The target is a bacterial response regulatory domain-containing protein.

Target sequence: MGIESVKPKLIIVDDEALICEIYSEYFSQNGFDVFTANSVIEAIKIIKAKNPDIILSDVVMPVQDGFNLFEKVQLYNPSTPFVFMTGYEQDKRILKRLAKIGKKCITKPIRLDKLLELIKSEIKE

Starting nanobody binder, numbered sequentially along the chain: QVQLVESGGGLVQAGGSLRLSCAASGRTFSEYSVGWFRQAPGKERDIVAAISRDGKQTYYADSVKGRFTISRDNAKNTVYLQMNSLKPEDTAVYYCNAFRRNPGSGRGETSWGQGTQVTVSS

Co-folded model of the target and the binder:
Amino acid sequence: MGIESVKPKLIIVDDEALICEIYSEYFSQNGFDVFTANSVIEAIKIIKAKNPDIILSDVVMPVQDGFNLFEKVQLYNPSTPFVFMTGYEQDKRILKRLAKIGKKCITKPIRLDKLLELIKSEIKE
Amino acid sequence: QVQLVESGGGLVQAGGSLRLSCAASGRTFSEYSVGWFRQAPGKERDIVAAISRDGKQTYYADSVKGRFTISRDNAKNTVYLQMNSLKPEDTAVYYCNAFRRNPGSGRGETSWGQGTQVTVSS
Repeated sequence: MGIESVKPKLIIVDDEALICEIYSEYFSQNGFDVFTANSVIEAIKIIKAKNPDIILSDVVMPVQDGFNLFEKVQLYNPSTPFVFMTGYEQDKRILKRLAKIGKKCITKPIRLDKLLELIKSEIKE
Repeated sequence: QVQLVESGGGLVQAGGSLRLSCAASGRTFSEYSVGWFRQAPGKERDIVAAISRDGKQTYYADSVKGRFTISRDNAKNTVYLQMNSLKPEDTAVYYCNAFRRNPGSGRGETSWGQGTQVTVSS
């Protein structure tokens, strides 16, 4: 088939599998082709294979964190929209680093309708 | 493919309680995480609560924390939503949703029930 998908591709990266499942269901029902990963290593494989239109990643994850993922994505495709999310218990070092990078960061738990608005606004032609 | 049937909805006065059930057939329910979603008239479908496959992790929307409890009994292939201290704004059709990741693909499998009406009168 030579028909390209009209659905934007979103990857959700979070080591909490339940979060991935909840967000995946929500965004799939709202017009996204959704992929999930529970680690940076898994995420990189999927990003390279599927070339998503936007990445939503938790900041704090074991072994490699969301900043490690961001750095690897910047080397691969620096124009890919990237949104961080974090628990409201994050320390000031993370907030300072996010401000330096200049990327939006969403505090979990978040209203899913607000997250949808943000994700839609980050996608460009 | 898993099939889902919700039950336990109805009419209740504000401050009352209801217990919703979501029974599964067709596949072993323990392979799925389960969420309850609701859709009020004129609004989009919102998540209410969710529970992991083994029942050890839960999620609650801020609007229901402390009032609603999700639980599962994998031996009976059933998930429950205990709804206490009900308010008129909880009035909605409640849907059960089952989700699992397909191994190696990054994609998920999902199924929805047909919904059960909850009406909370003031």

All structures and binding outcomes described here come from computational prediction, and none has been measured.

After T110->S, the binder shows a large predicted gain in affinity over the starting design. The starting design cannot be placed reliably on the target, whereas the variant docks with S110, in CDR3, just grazing the target's helical E25. Serine keeps threonine's hydroxyl but lacks its methyl group, which may ease the fit, although so faint a contact does not explain the size of the gain. The variant becomes the parent, the best design so far and the basis for further substitutions.

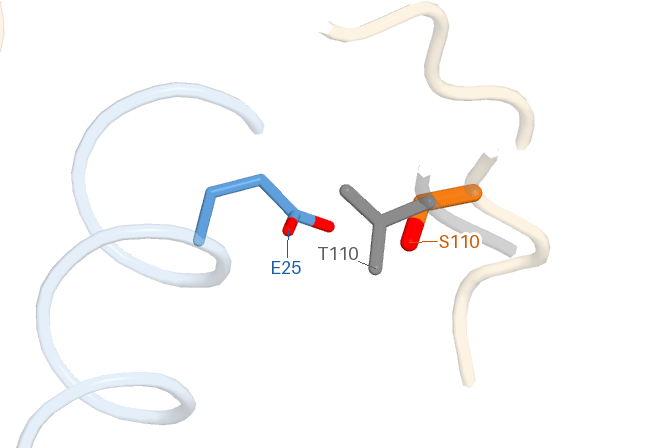
T110->S near target E25, with the old side chain in gray, the new one in orange and target residues in blue. Here and below, any dashes link polar atoms that lie close in one sampled model; the text goes by what most predictions agree on, which may be fewer bonds.

In the R107->K/G108->V variant, modelled binding is much stronger than in the parent. Both positions lie in CDR3. K107 preserves arginine's salt bridge to target D33 and its contact with F35, while also lying against V34 and hydrogen-bonding to its backbone. G108 has no consistent partner, but V108 rests on target E21 and S24. Elsewhere, binder R101 trades a hydrogen bond to N38 for packing along T36, A37 and N38, and binder N97 and W112 lose contact with E25 and Q29, respectively. The pair seems to seat the loop against both a strand and a helix, and both substitutions are carried forward.

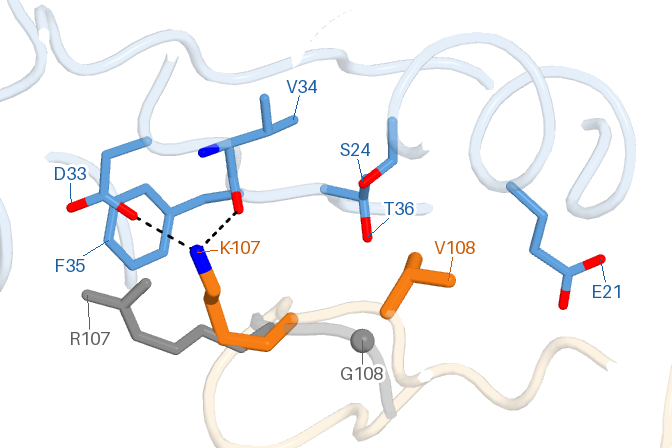
R107->K/G108->V with target E21, S24, D33, V34, F35 and T36.

For R101->L/V108->K, the prediction is sharply reduced binding. In the parent, R101 of CDR3 hydrogen-bonds to the backbone and side chain of target T36, lies along T36 to N38 and forms a salt bridge with E42. Leucine can supply none of these polar bonds, and lysine replaces the compact valine at E21 and S24 with a long, charged chain. Either could explain why the variant has no reliable binding mode. The parent is retained.

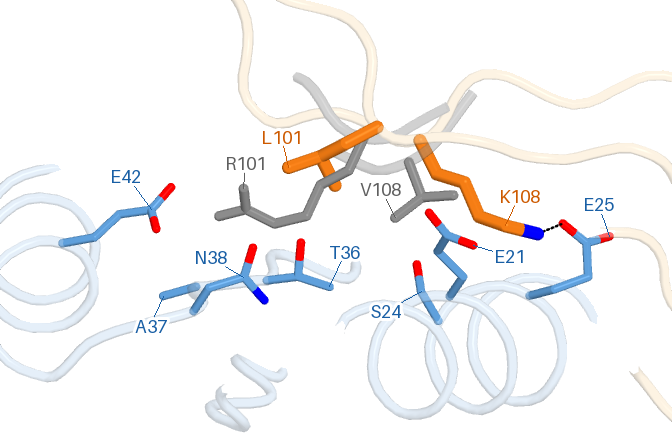
R101->L/V108->K with target E21, S24, E25, T36, A37, N38 and E42.

After R53->S/F99->Y, predicted affinity falls far below the parent's. Position 53, in CDR2, has no lasting target contact as either residue. In CDR3, F99 lies against target E21 and E25, whereas Y99 keeps only E21, and binder W112 gains a hydrogen bond to E25. The added hydroxyl may disturb the ring's fit on the helix, though removing a positive charge near an acidic surface could also contribute. Neither substitution is kept.

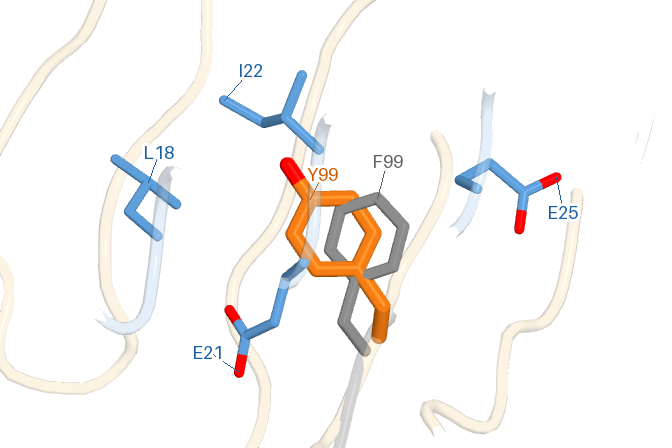
F99->Y with target L18, E21, I22 and E25.

In the A50->V/S110->R variant, the modelled interaction is weaker than the parent's. Valine extends the contact of CDR2 position 50 from target I22 to L18 as well. S110, which in this parent hydrogen-bonds to E25, gives way to an arginine that forms a salt bridge with E25 and a hydrogen bond with S24. Meanwhile, binder R101 loses a hydrogen bond to T36 and contact with A37, and gains a hydrogen bond to N38. The bulkier residues may shift the binder enough to offset their new contacts, and both are discarded.

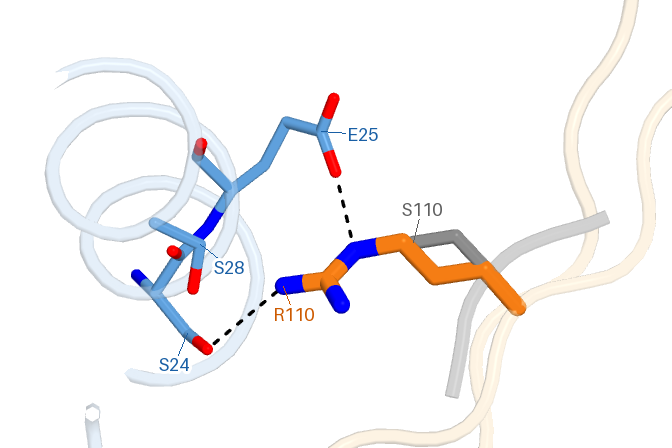
S110->R with target S24, E25 and S28.

F99->Y/S105->D is predicted to reduce binding severely. The ring's contacts with target E21 and E25 can no longer be assessed, because the complex does not settle into a dependable arrangement. In the parent, S105 of CDR3 only skims target F35 and I46, hydrophobic neighbours poorly suited to aspartate. Tyrosine at 99 has now accompanied two large losses, though never alone. The parent stands.

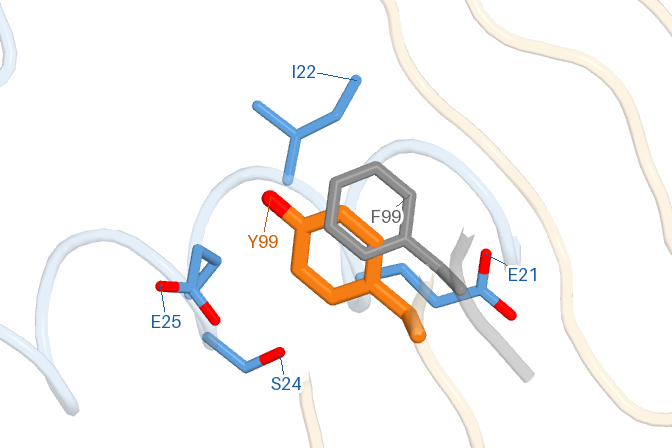
F99->Y with target E21, I22, S24 and E25.

After Q57->R, the binder shows approximate parity with the parent in predicted affinity. Glutamine at this CDR2 position brushes target E16 and L18, while arginine lies against E16, in a loop, and forms a salt bridge with it. The cost of desolvating and ordering the charged pair may cancel its benefit. The substitution is not adopted in this trial.

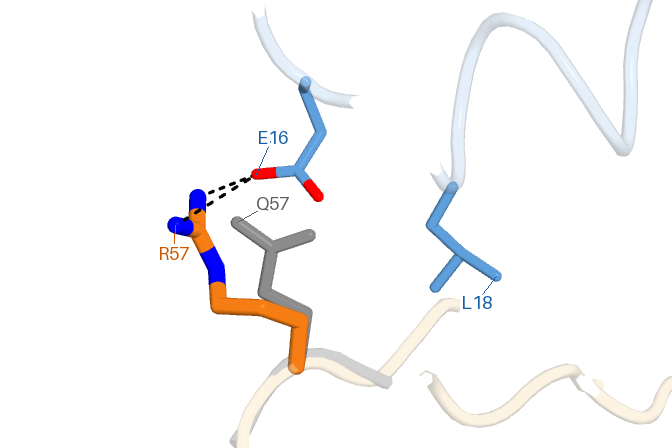
Q57->R with target E16 and L18.

In the I51->T/G106->I variant, computed binding is much weaker than in the parent. CDR2 position 51 stays marginal to target L18. In CDR3, the backbone of G106 hydrogen-bonds to both the backbone and side chain of target T36. Isoleucine keeps only the first bond and adds packing with F35 and I46. Binder R101 loses packing with A37 and N38, and K107 with V34, despite new contacts from F99 to I22 and from R101 to E21 and N38. A branched side chain may pry the loop from the strand, although T51 could also affect the fold. Both are dropped.

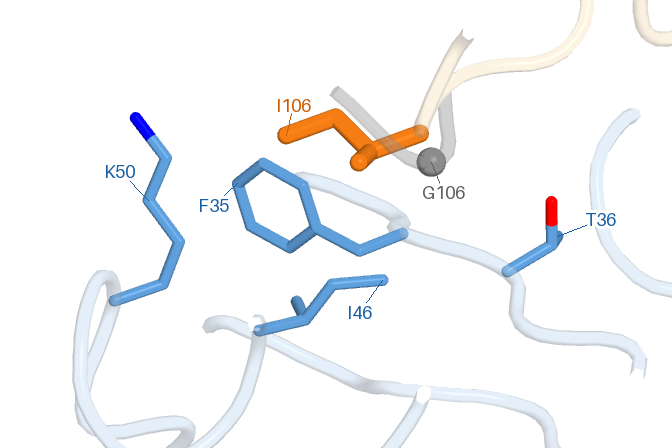
G106->I with target F35, T36, I46 and K50.

For A50->V/T58->V, the prediction is reduced binding. V50 again reaches target L18 in addition to I22, while CDR2 position 58 remains at the fringe of L18. The contacts do not explain the loss, but its recurrence with V50 suggests that alanine fits better. The parent is unchanged.

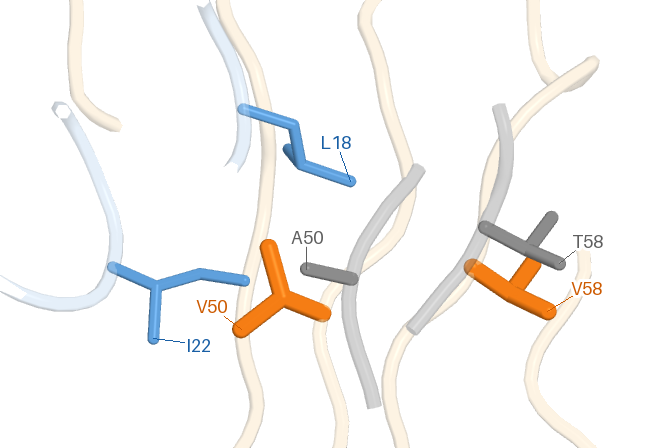
A50->V/T58->V with target L18 and I22.

After F99->H/G106->H, the binder suffers a large predicted loss in affinity and cannot be positioned with confidence. One histidine puts a smaller, polar ring where phenylalanine meets target E21 and E25. The other adds bulk where glycine bonds closely to T36. Both are plausible causes, and neither is retained.

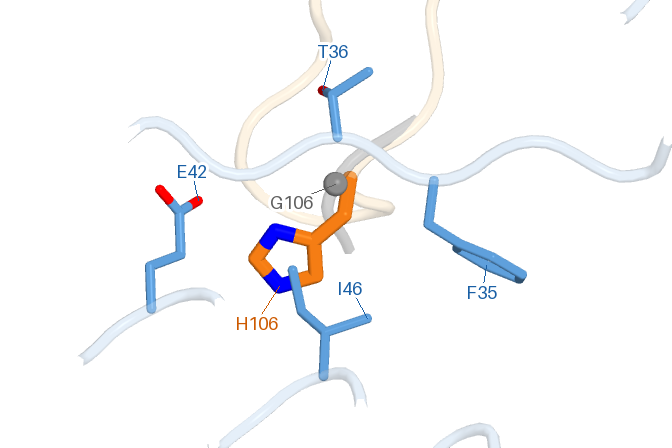
G106->H with target F35, T36, E42 and I46.

In the I51->L/P103->S variant, modelled binding is about as strong as in the parent. Position 51 makes only glancing contact with target L18 before and after, as does CDR3 position 103 with E42. These peripheral sites appear to tolerate modest changes, and the parent is kept.

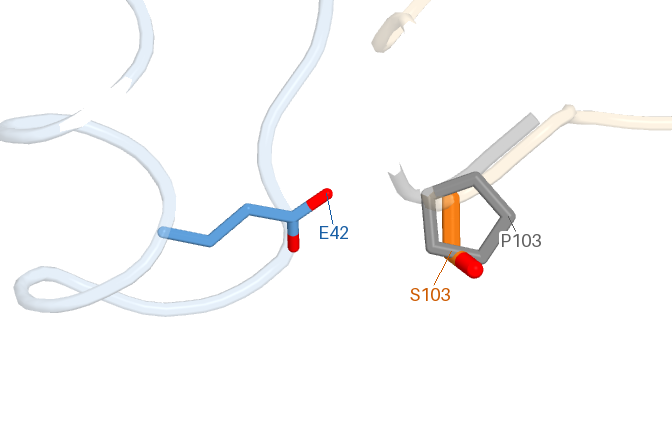
P103->S with target E42.

Y59->A/K107->R is predicted to weaken binding. The CDR2 tyrosine rests on target I22, whereas alanine scarcely reaches I22 and L18, probably leaving this hydrophobic patch less covered. R107 maintains the D33 salt bridge and F35 contact but loses both of lysine's interactions with V34. Either loss could matter, and the pair is discarded.

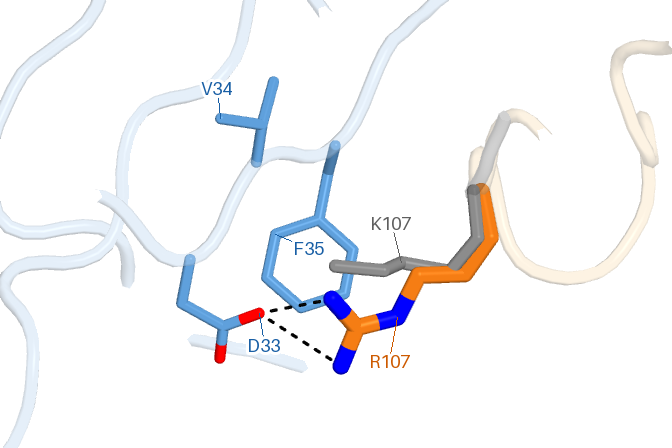
K107->R with target D33, V34 and F35.

After Q57->R/E109->T, the binder shows a predicted gain in affinity over the parent. R57 again replaces glutamine's faint contacts with a salt bridge to target E16. CDR3 position 109 has no persistent partner as either residue, and binder R101 loses packing with A37 and N38. Since Q57->R alone is neutral in the same parent, E109->T makes the difference, by itself or together with R57. Direct contacts do not account for this, but removing a negative charge may lessen repulsion from the acidic target surface. Both substitutions enter the new parent.

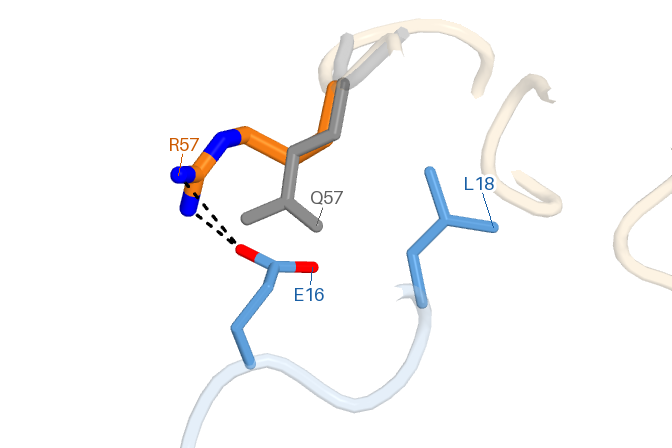
Q57->R with target E16 and L18.

In the I51->N/F99->R variant, the computed interaction is far weaker than the parent's. Position 51 remains barely in reach of target L18. R99 keeps contact with E21 but loses E25 and forms no salt bridge with either, suggesting that this site needs nonpolar packing more than opposite charge. A polar residue at 51 may also unsettle the fold. Neither is carried forward.

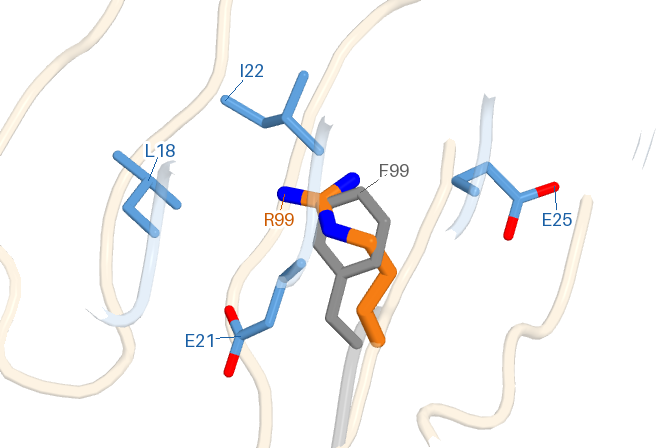
F99->R with target L18, E21, I22 and E25.

For F99->L/K107->R, the prediction is essentially unchanged binding. Leucine preserves contact with both target E21 and E25, so an aromatic ring seems dispensable. R107 loses packing with V34 but keeps the hydrogen bond to its backbone, along with the D33 and F35 interactions. Binder R101 gains contacts with E21 and N38. This tolerance of R107 hints that Y59->A contributes to the earlier loss, although the parents differ. The parent is retained.

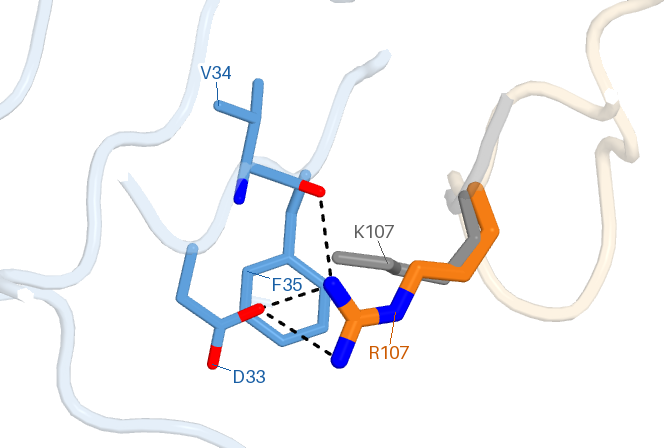
K107->R with target D33, V34 and F35.

The best design overall carries Q57->R/R107->K/G108->V/E109->T/T110->S. Its interface is modelled with confidence, and its predicted binding far exceeds that of the starting design.

Final sequence: QVQLVESGGGLVQAGGSLRLSCAASGRTFSEYSVGWFRQAPGKERDIVAAISRDGKRTYYADSVKGRFTISRDNAKNTVYLQMNSLKPEDTAVYYCNAFRRNPGSGKVTSSWGQGTQVTVSS

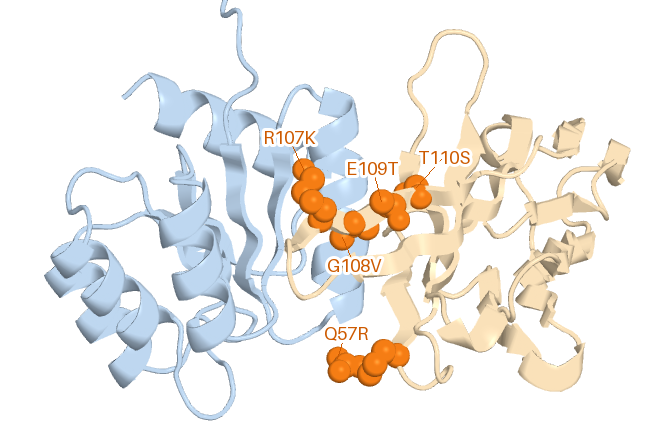
The final complex, with the target in pale blue, the binder in pale orange and side chains that differ from the start as orange spheres.

The predictions favor a binder that grips both the target's D33 to T36 strand and its L18 to E25 helix. Along the strand, they favor lysine or arginine at binder position 107 for D33, glycine at 106 for backbone bonding to T36, and arginine at 101 to link T36 with E42. On the helix, they favor phenylalanine or leucine at 99 against E21 and E25, valine at 108 against E21 and S24, and a small serine at 110 bonding to E25. Binder A50 and Y59 cover target I22 together with framework I47, while framework F37 and W112 rest on E25 and S33 of CDR1 hydrogen-bonds to E21. Arginine at 57, facing E16, is favored in combination with an uncharged residue at 109.

The predictions disfavor variants with polar or charged groups at 99, added bulk at 50, 106 or 110, or loss of R101 or Y59, although most of this evidence comes from paired substitutions. On this acidic surface, an extra salt bridge alone does not ensure better predicted binding, and close fit appears to matter as much as charge.